Scientist: The target is a DNA-binding protein from Halobacteria: MAVEEPTILVVDDEADVTDLYATWLEDSYDVQRAYEGREALDMLDDEVDVVLLDRRMPGLSGDEVLAELRNRELHSRVVMVTAVKPDYDIIDMGFDDYLVKPVSKDDLYTTVGGMLTRVEYDAKMQEYFSLASKKAVLETEKDEDELHRNEQYQELQAEVERLRESVDDSRDDLDSHDDFVGAFRDLD

The starting minibinder is: MSLKEKIYKKLDEIWKEFGEENKEELDEIRENVDRIIKKNSSKNKKRKILKLLIALSPFLRIKERKQ

Structure prediction before any mutation:
Amino acid sequence: MAVEEPTILVVDDEADVTDLYATWLEDSYDVQRAYEGREALDMLDDEVDVVLLDRRMPGLSGDEVLAELRNRELHSRVVMVTAVKPDYDIIDMGFDDYLVKPVSKDDLYTTVGGMLTRVEYDAKMQEYFSLASKKAVLETEKDEDELHRNEQYQELQAEVERLRESVDDSRDDLDSHDDFVGAFRDLD
Amino acid sequence: MSLKEKIYKKLDEIWKEFGEENKEELDEIRENVDRIIKKNSSKNKKRKILKLLIALSPFLRIKERKQ
Repeated sequence: MAVEEPTILVVDDEADVTDLYATWLEDSYDVQRAYEGREALDMLDDEVDVVLLDRRMPGLSGDEVLAELRNRELHSRVVMVTAVKPDYDIIDMGFDDYLVKPVSKDDLYTTVGGMLTRVEYDAKMQEYFSLASKKAVLETEKDEDELHRNEQYQELQAEVERLRESVDDSRDDLDSHDDFVGAFRDLD
Repeated sequence: MSLKEKIYKKLDEIWKEFGEENKEELDEIRENVDRIIKKNSSKNKKRKILKLLIALSPFLRIKERKQ
């Protein structure tokens, strides 16, 4: 019996890149391809589980596609896959994860797998992971001294801690130790 | 600071704050990280390691408070 596969939409104006990512992912997933932002928006619906989205595209940018996806209140997980290194502008973006090109097949499978295996959490937990992901992306790309001087980062850091405390208060049976250790076993 | 250096600095910070209550889990995580880094892992793999450390480690405190 065939298991219905998750649907992944790959969006990048560089056709060789889009086609490569799609070819890699087709072994495991139902993959759709868009080569520009307007095309991506026309293909988005409730059945798309994960979007791999470049930021820098001519015409409608990846940032604009992401904003419109969130205005439509679609539940798709969005991973930015781009050569644009993260800066503080990412704090207000609605993505779930951020990969910096170049990316390997393993990078895409690990990230897509992570997006698909996240248990659908209540709104507080989802908000926590969204902001914690942005905090983590900035911390991977910027030096500690710069981060401590930036007011947007300081506000992000405070909000992440507030949400963590809120999540902690609302979940009595959280088993995050098993998820934490397991996440590193899965990376190997 | 390189990604490798950031990872181990973050591991040391987590160990300092949570290590006494979470020794077995943190030892296992460090062993896994050591193995991944030894494989000459990609930059995105190192970024993922650091992201996991940052996003998930604060829940170590939450478990100990509930117990």

All structures and binding effects here are computed, with nothing measured.

I'm curious whether the binder edits Arg47Lys and Lys66Arg leave the target bound more firmly in the predictions.

Colleague: No, far less firmly, as modelled. Arg47 originally lies against the target's Val100 and Thr140 and forms a salt bridge with Glu141, while Lys66 only grazes the target. Both edits keep the positive charge, but the mutant has no reliable placement, so the cause is unclear.

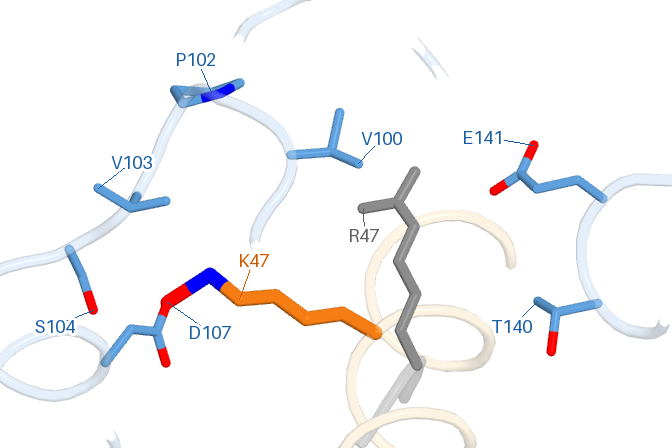
Arg47Lys near the target's Val100, Thr140 and Glu141, with the old side chain gray, the new one orange and target residues blue. In every panel, a dashed line is a polar contact in that particular model; the discussion ignores those that don't recur across predictions.

Scientist: Does Asn32Ile hurt predicted binding?

Colleague: No, it is predicted to help, and this mutant becomes the working design. Asn32, in the binder's first helix, rests on the target's Phe184. Isoleucine keeps that contact and also reaches Arg185 and Asp188. A hydrocarbon side chain probably suits the aromatic ring better than a polar amide does.

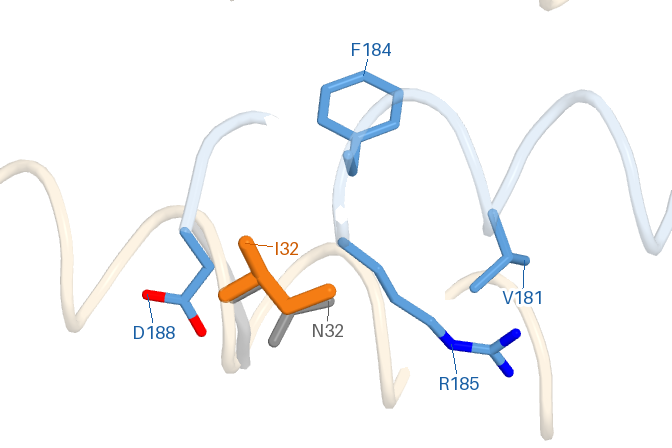
Asn32Ile with the target's Phe184, Arg185 and Asp188.

Scientist: Could Ile54Leu with Phe59Tyr give a tighter modelled hold?

Colleague: No, the modelled hold is looser. In the second helix, Leu54 keeps isoleucine's contacts with the target's Ala136 and Glu139. Phe59 sits among the target's Met125, Tyr128, Val167 and Leu174, whereas tyrosine moves toward Phe129 and Phe180 and hydrogen-bonds to Asp178. The whole binder shifts, and either edit could be responsible.

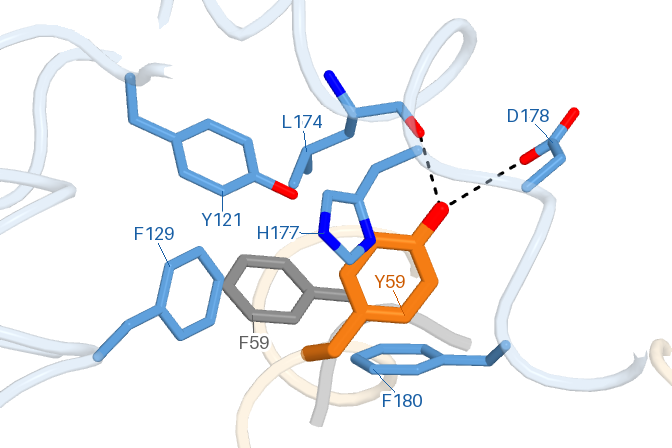
Phe59Tyr with the target's Phe129, Asp178 and Phe180, the old binder overlaid on the new pose.

Scientist: What do Glu25Phe and Phe59Tyr do to the complex's computed strength?

Colleague: They weaken it greatly in the prediction. Binder Glu25 hydrogen-bonds to the target's His177, which phenylalanine cannot do, and Tyr59 brings a hydroxyl to a largely nonpolar site. With no trustworthy model of this complex, neither explanation can be checked.

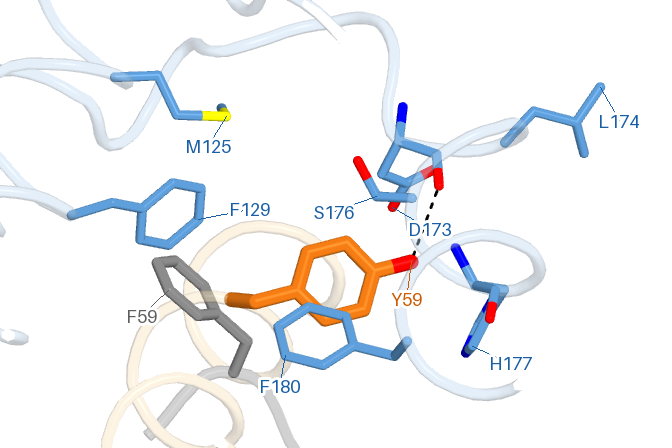
Phe59Tyr near the target's Met125, Leu174 and Ser176.

Scientist: Is Pro58Phe with Phe59Tyr harmful or helpful?

Colleague: Very harmful to predicted binding. The binder's compact Pro58 rests against the target's Arg164. Adjacent large rings might crowd this end of the second helix, but the mutant's position is too uncertain to tell.

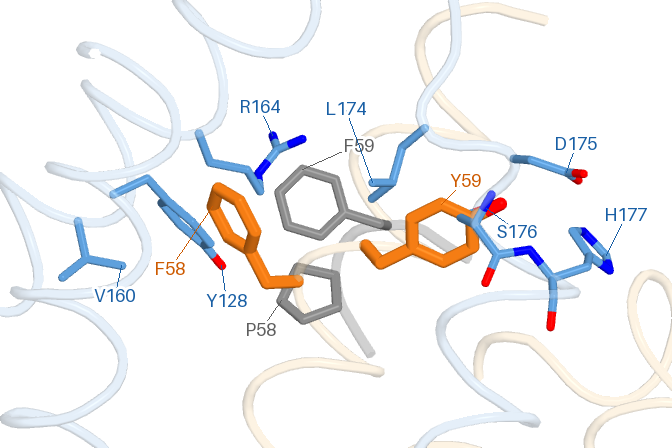
Pro58Phe and Phe59Tyr overlaid on the earlier pose, near the target's Tyr128, Arg164 and Leu174.

Scientist: Does Leu50Ala leave the target more firmly bound than the working design does, as modelled?

Colleague: No, the prediction is much weaker binding. Leu50, in the second helix, covers the target's Thr140, while alanine merely brushes Ala136. Binder Ile54 also loses the target's Glu139. Position 50 seems to need enough bulk to reach across to the target helix.

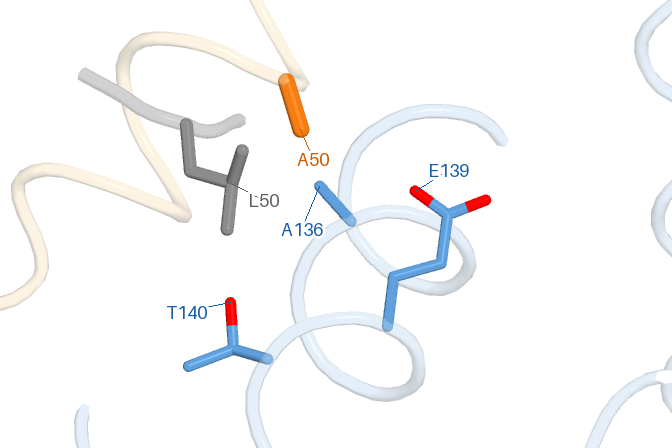
Leu50Ala with the target's Ala136, Glu139 and Thr140.

Scientist: Do Leu50Tyr and Phe59Tyr hurt computed binding?

Colleague: No, computed binding is essentially unchanged, so the working design stays. Tyr50 spans the target's Ala136, Glu139 and Thr140 and hydrogen-bonds to Glu139. Tyr59 trades phenylalanine's neighbours for the target's Phe129 and Phe180, and hydrogen-bonds to Tyr121. A gain at one site may offset a loss at the other.

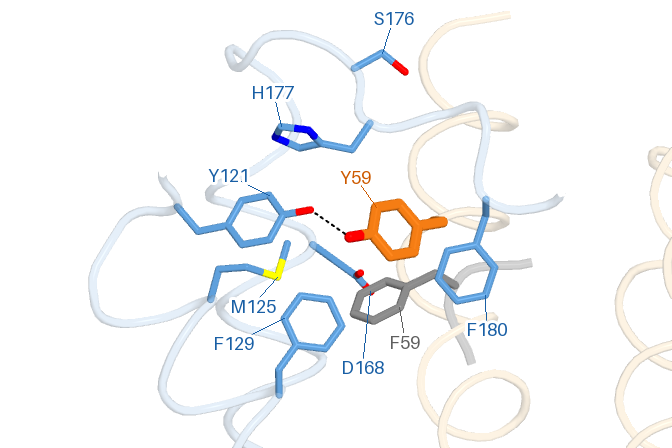
Phe59Tyr with the target's Tyr121, Phe129 and Phe180.

Scientist: Could Ile49Leu with Phe59Val tighten the predicted hold?

Colleague: No, the predicted hold is far looser. Leu49 settles against the target's Phe184 and Leu187, which isoleucine only skims. Val59, however, hardly reaches the target's Tyr121 and Met125. Emptying the space the ring fills is the likelier cost, though the edits come together.

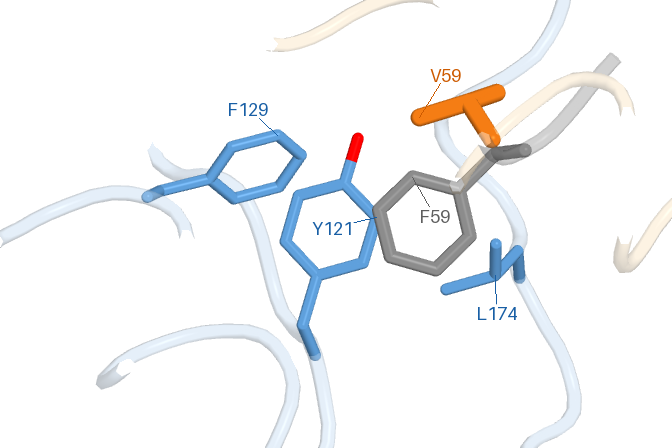
Phe59Val with the target's Tyr121, Phe129 and Leu174, the old binder overlaid on the new pose.

Scientist: What do Lys45Gln and Phe59Tyr do to the strength of the modelled complex?

Colleague: They sharply reduce its modelled strength. Binder Lys45 pairs with the target's Asp106 and hydrogen-bonds to the Leu187 backbone. Neutral glutamine cannot form that salt bridge, but Phe59 changes too, and no dependable arrangement emerges to separate the effects.

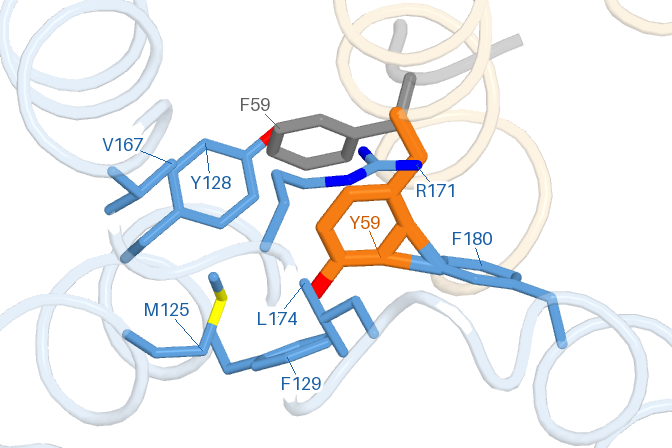
Phe59Tyr near the target's Met125, Tyr128 and Val167.

Scientist: Is Pro58Phe alone harmful or helpful?

Colleague: Apparently very harmful, going by the prediction. The ring keeps proline's contact with the target's Arg164 and adds Met125, Tyr128 and Val167. But the binder shifts, and its Lys6 and Asn44 lose hydrogen bonds to the target backbone. Extra local contact seems to cost the fit elsewhere.

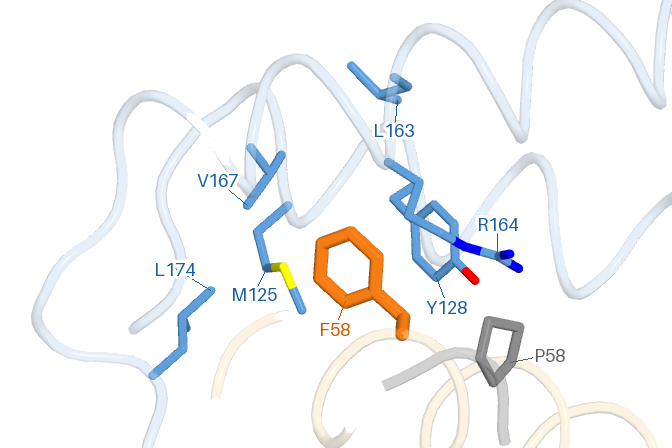
Pro58Phe with the target's Met125, Tyr128, Arg164 and Val167.

Scientist: I'd appreciate your insight on whether Leu3Val with Glu25Phe makes predicted binding firmer.

Colleague: Yes, it is predicted to be firmer, and this is now the working design. Both sit in the first helix. Val3 meets the target's Thr140, which leucine scarcely reaches in the previous design. Phe25 gives up glutamate's hydrogen bond but lies against the target's His177, Phe180 and Val181. That patch plausibly suits an aromatic ring, although the credit can't be divided.

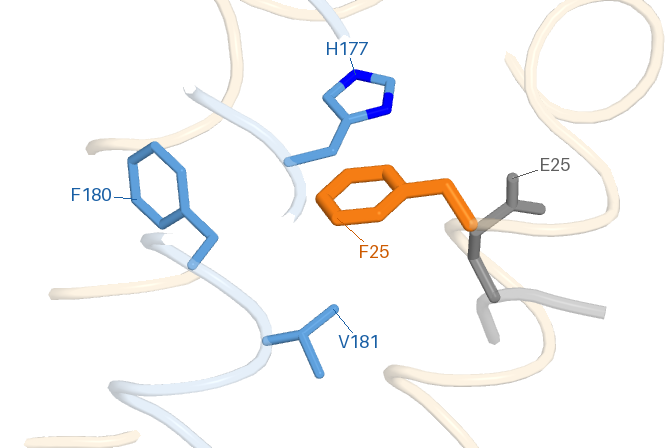
Glu25Phe with the target's His177, Phe180 and Val181.

Scientist: Do Ile29Trp and Ala55Ile hurt binding in the models?

Colleague: Yes, modelled binding suffers badly. Binder Ile29 fits against the target's Val181 and Phe184, and Ala55 against Phe129 and Phe180. Larger side chains may overfill these spots, but there is no credible placement of the mutant to confirm it.

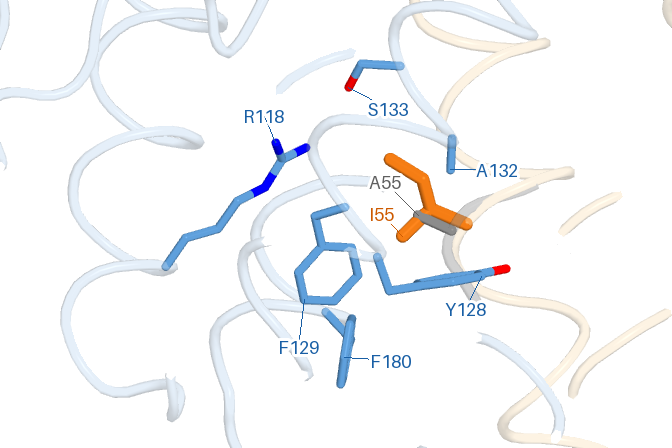
Ala55Ile near the target's Phe129 and Phe180.

Scientist: Could Ile32Val with Leu50Phe give a tighter computed hold?

Colleague: No, the computed hold stays similar, and neither edit is kept. Val32 retains the target's Phe184 and Arg185. Leu50 now touches the target's Ala136, and phenylalanine extends to Glu139 and Thr140, though without a hydroxyl for hydrogen bonding. Contacts elsewhere come and go.

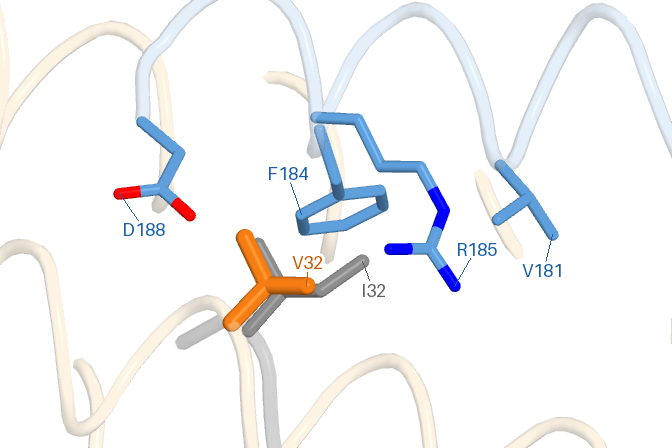
Ile32Val with the target's Phe184 and Arg185.

Scientist: What do Val3Gln and Ile29Tyr do to the predicted complex?

Colleague: They are predicted to weaken it greatly. Gln3 still meets the target's Thr140, and Tyr29 still meets Val181 and Phe184, so their own contacts don't explain it. Binder Phe25 does lose the target's Phe180, perhaps displaced by the bulkier tyrosine a helical turn away.

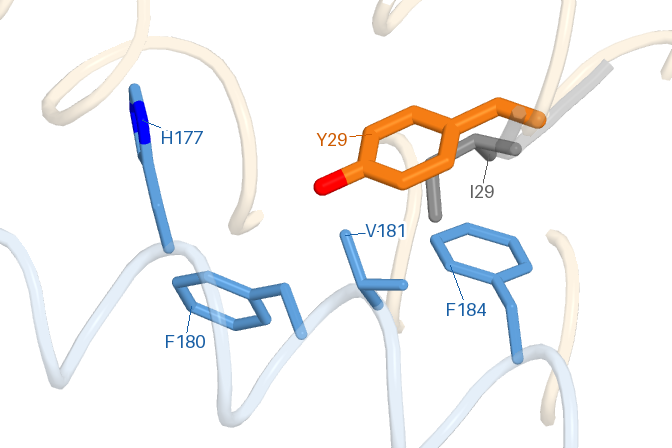
Ile29Tyr with the target's Phe180, Val181 and Phe184.

Scientist: Is Phe59Tyr by itself harmful or helpful?

Colleague: Very harmful, the calculations suggest. In this working design, Phe59 nestles among the target's Tyr121, Met125, Phe129, Ser176 and Phe180. Tyrosine gains a hydrogen bond to His177 but leaves Tyr121, Met125 and Phe129. Its hydroxyl takes different partners in different mutants, and probably keeps the ring from sitting as phenylalanine does.

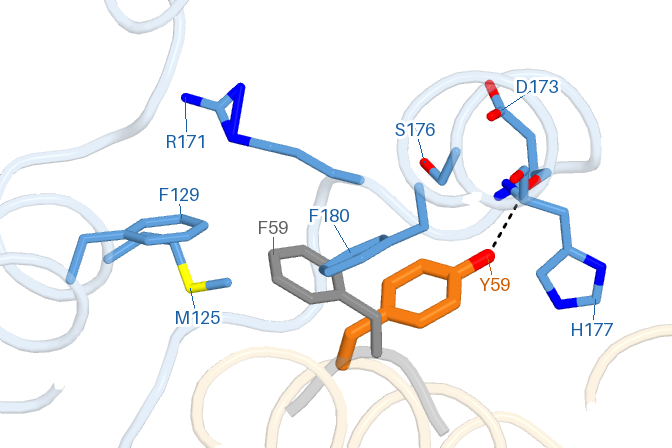
Phe59Tyr with the target's Met125, Phe129, His177 and Phe180.

Scientist: Do Arg47Val and Leu50Tyr leave the target bound more firmly in the predictions?

Colleague: Yes, more firmly as predicted, and both are kept. Val47 stays against the target's Thr140 but drops arginine's Val100 contact and Glu141 salt bridge, so that bridge appears dispensable here. Tyr50 extends leucine's Ala136 contact to Glu139 and Thr140 and hydrogen-bonds to Glu139. A ring with a polar tip plausibly suits this partly polar surface, though neither edit is tested alone.

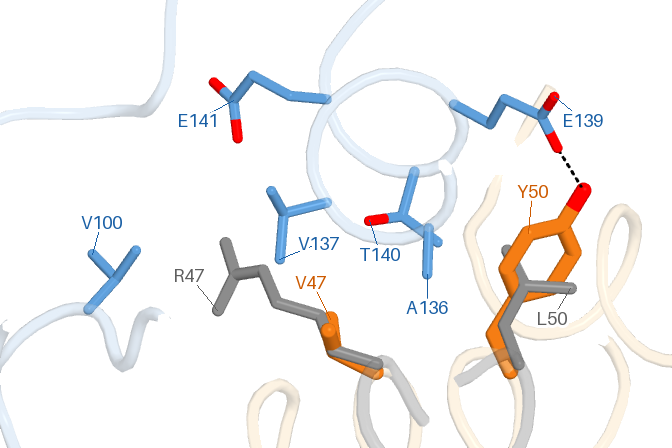
Arg47Val and Leu50Tyr with the target's Ala136, Glu139, Thr140 and Glu141.

Scientist: Which design is best overall?

Colleague: That last mutant, carrying Leu3Val, Glu25Phe, Asn32Ile, Arg47Val and Leu50Tyr. It has a confidently modelled interface and is predicted to bind far better than the starting design: MSVKEKIYKKLDEIWKEFGEENKEFLDEIREIVDRIIKKNSSKNKKVKIYKLLIALSPFLRIKERKQ

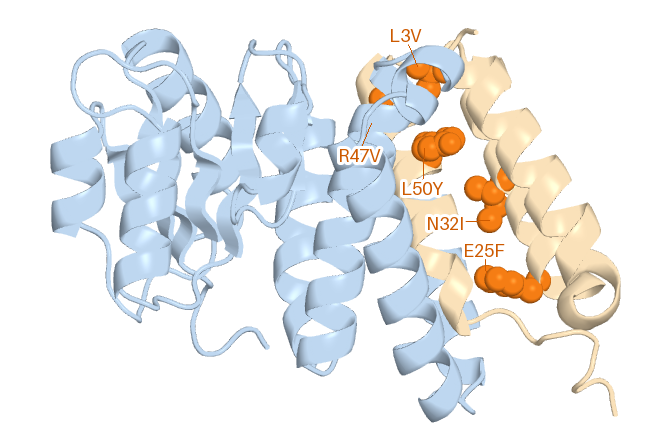
The final complex, with the target pale blue, the binder pale orange and side chains that differ from the start as orange spheres.

Scientist: What does this target want from a binder?

Colleague: The predictions favor nonpolar cover for the target's Phe180, Val181 and Phe184, supplied by binder Phe25, Ile29, Ile32, Leu52 and Leu56. Binder position 32 has the clearest support, preferring isoleucine to asparagine. They also favor phenylalanine at 59, beside the target's Met125 and Phe129, and compact proline at 58.

Along the target's Ala136 to Thr140, they favor a sizeable side chain at binder position 50, with tyrosine there and valines at 3 and 47 succeeding as parts of paired edits. Salt bridges border these patches, including binder Glu28 with the target's Arg185 and binder Lys51 with the target's Asp97.

The predictions argue against alanine at 50, phenylalanine at 58 and tyrosine at 59. On the weaker evidence of paired edits, they also discourage shrinking 59 or enlarging 29 and 55.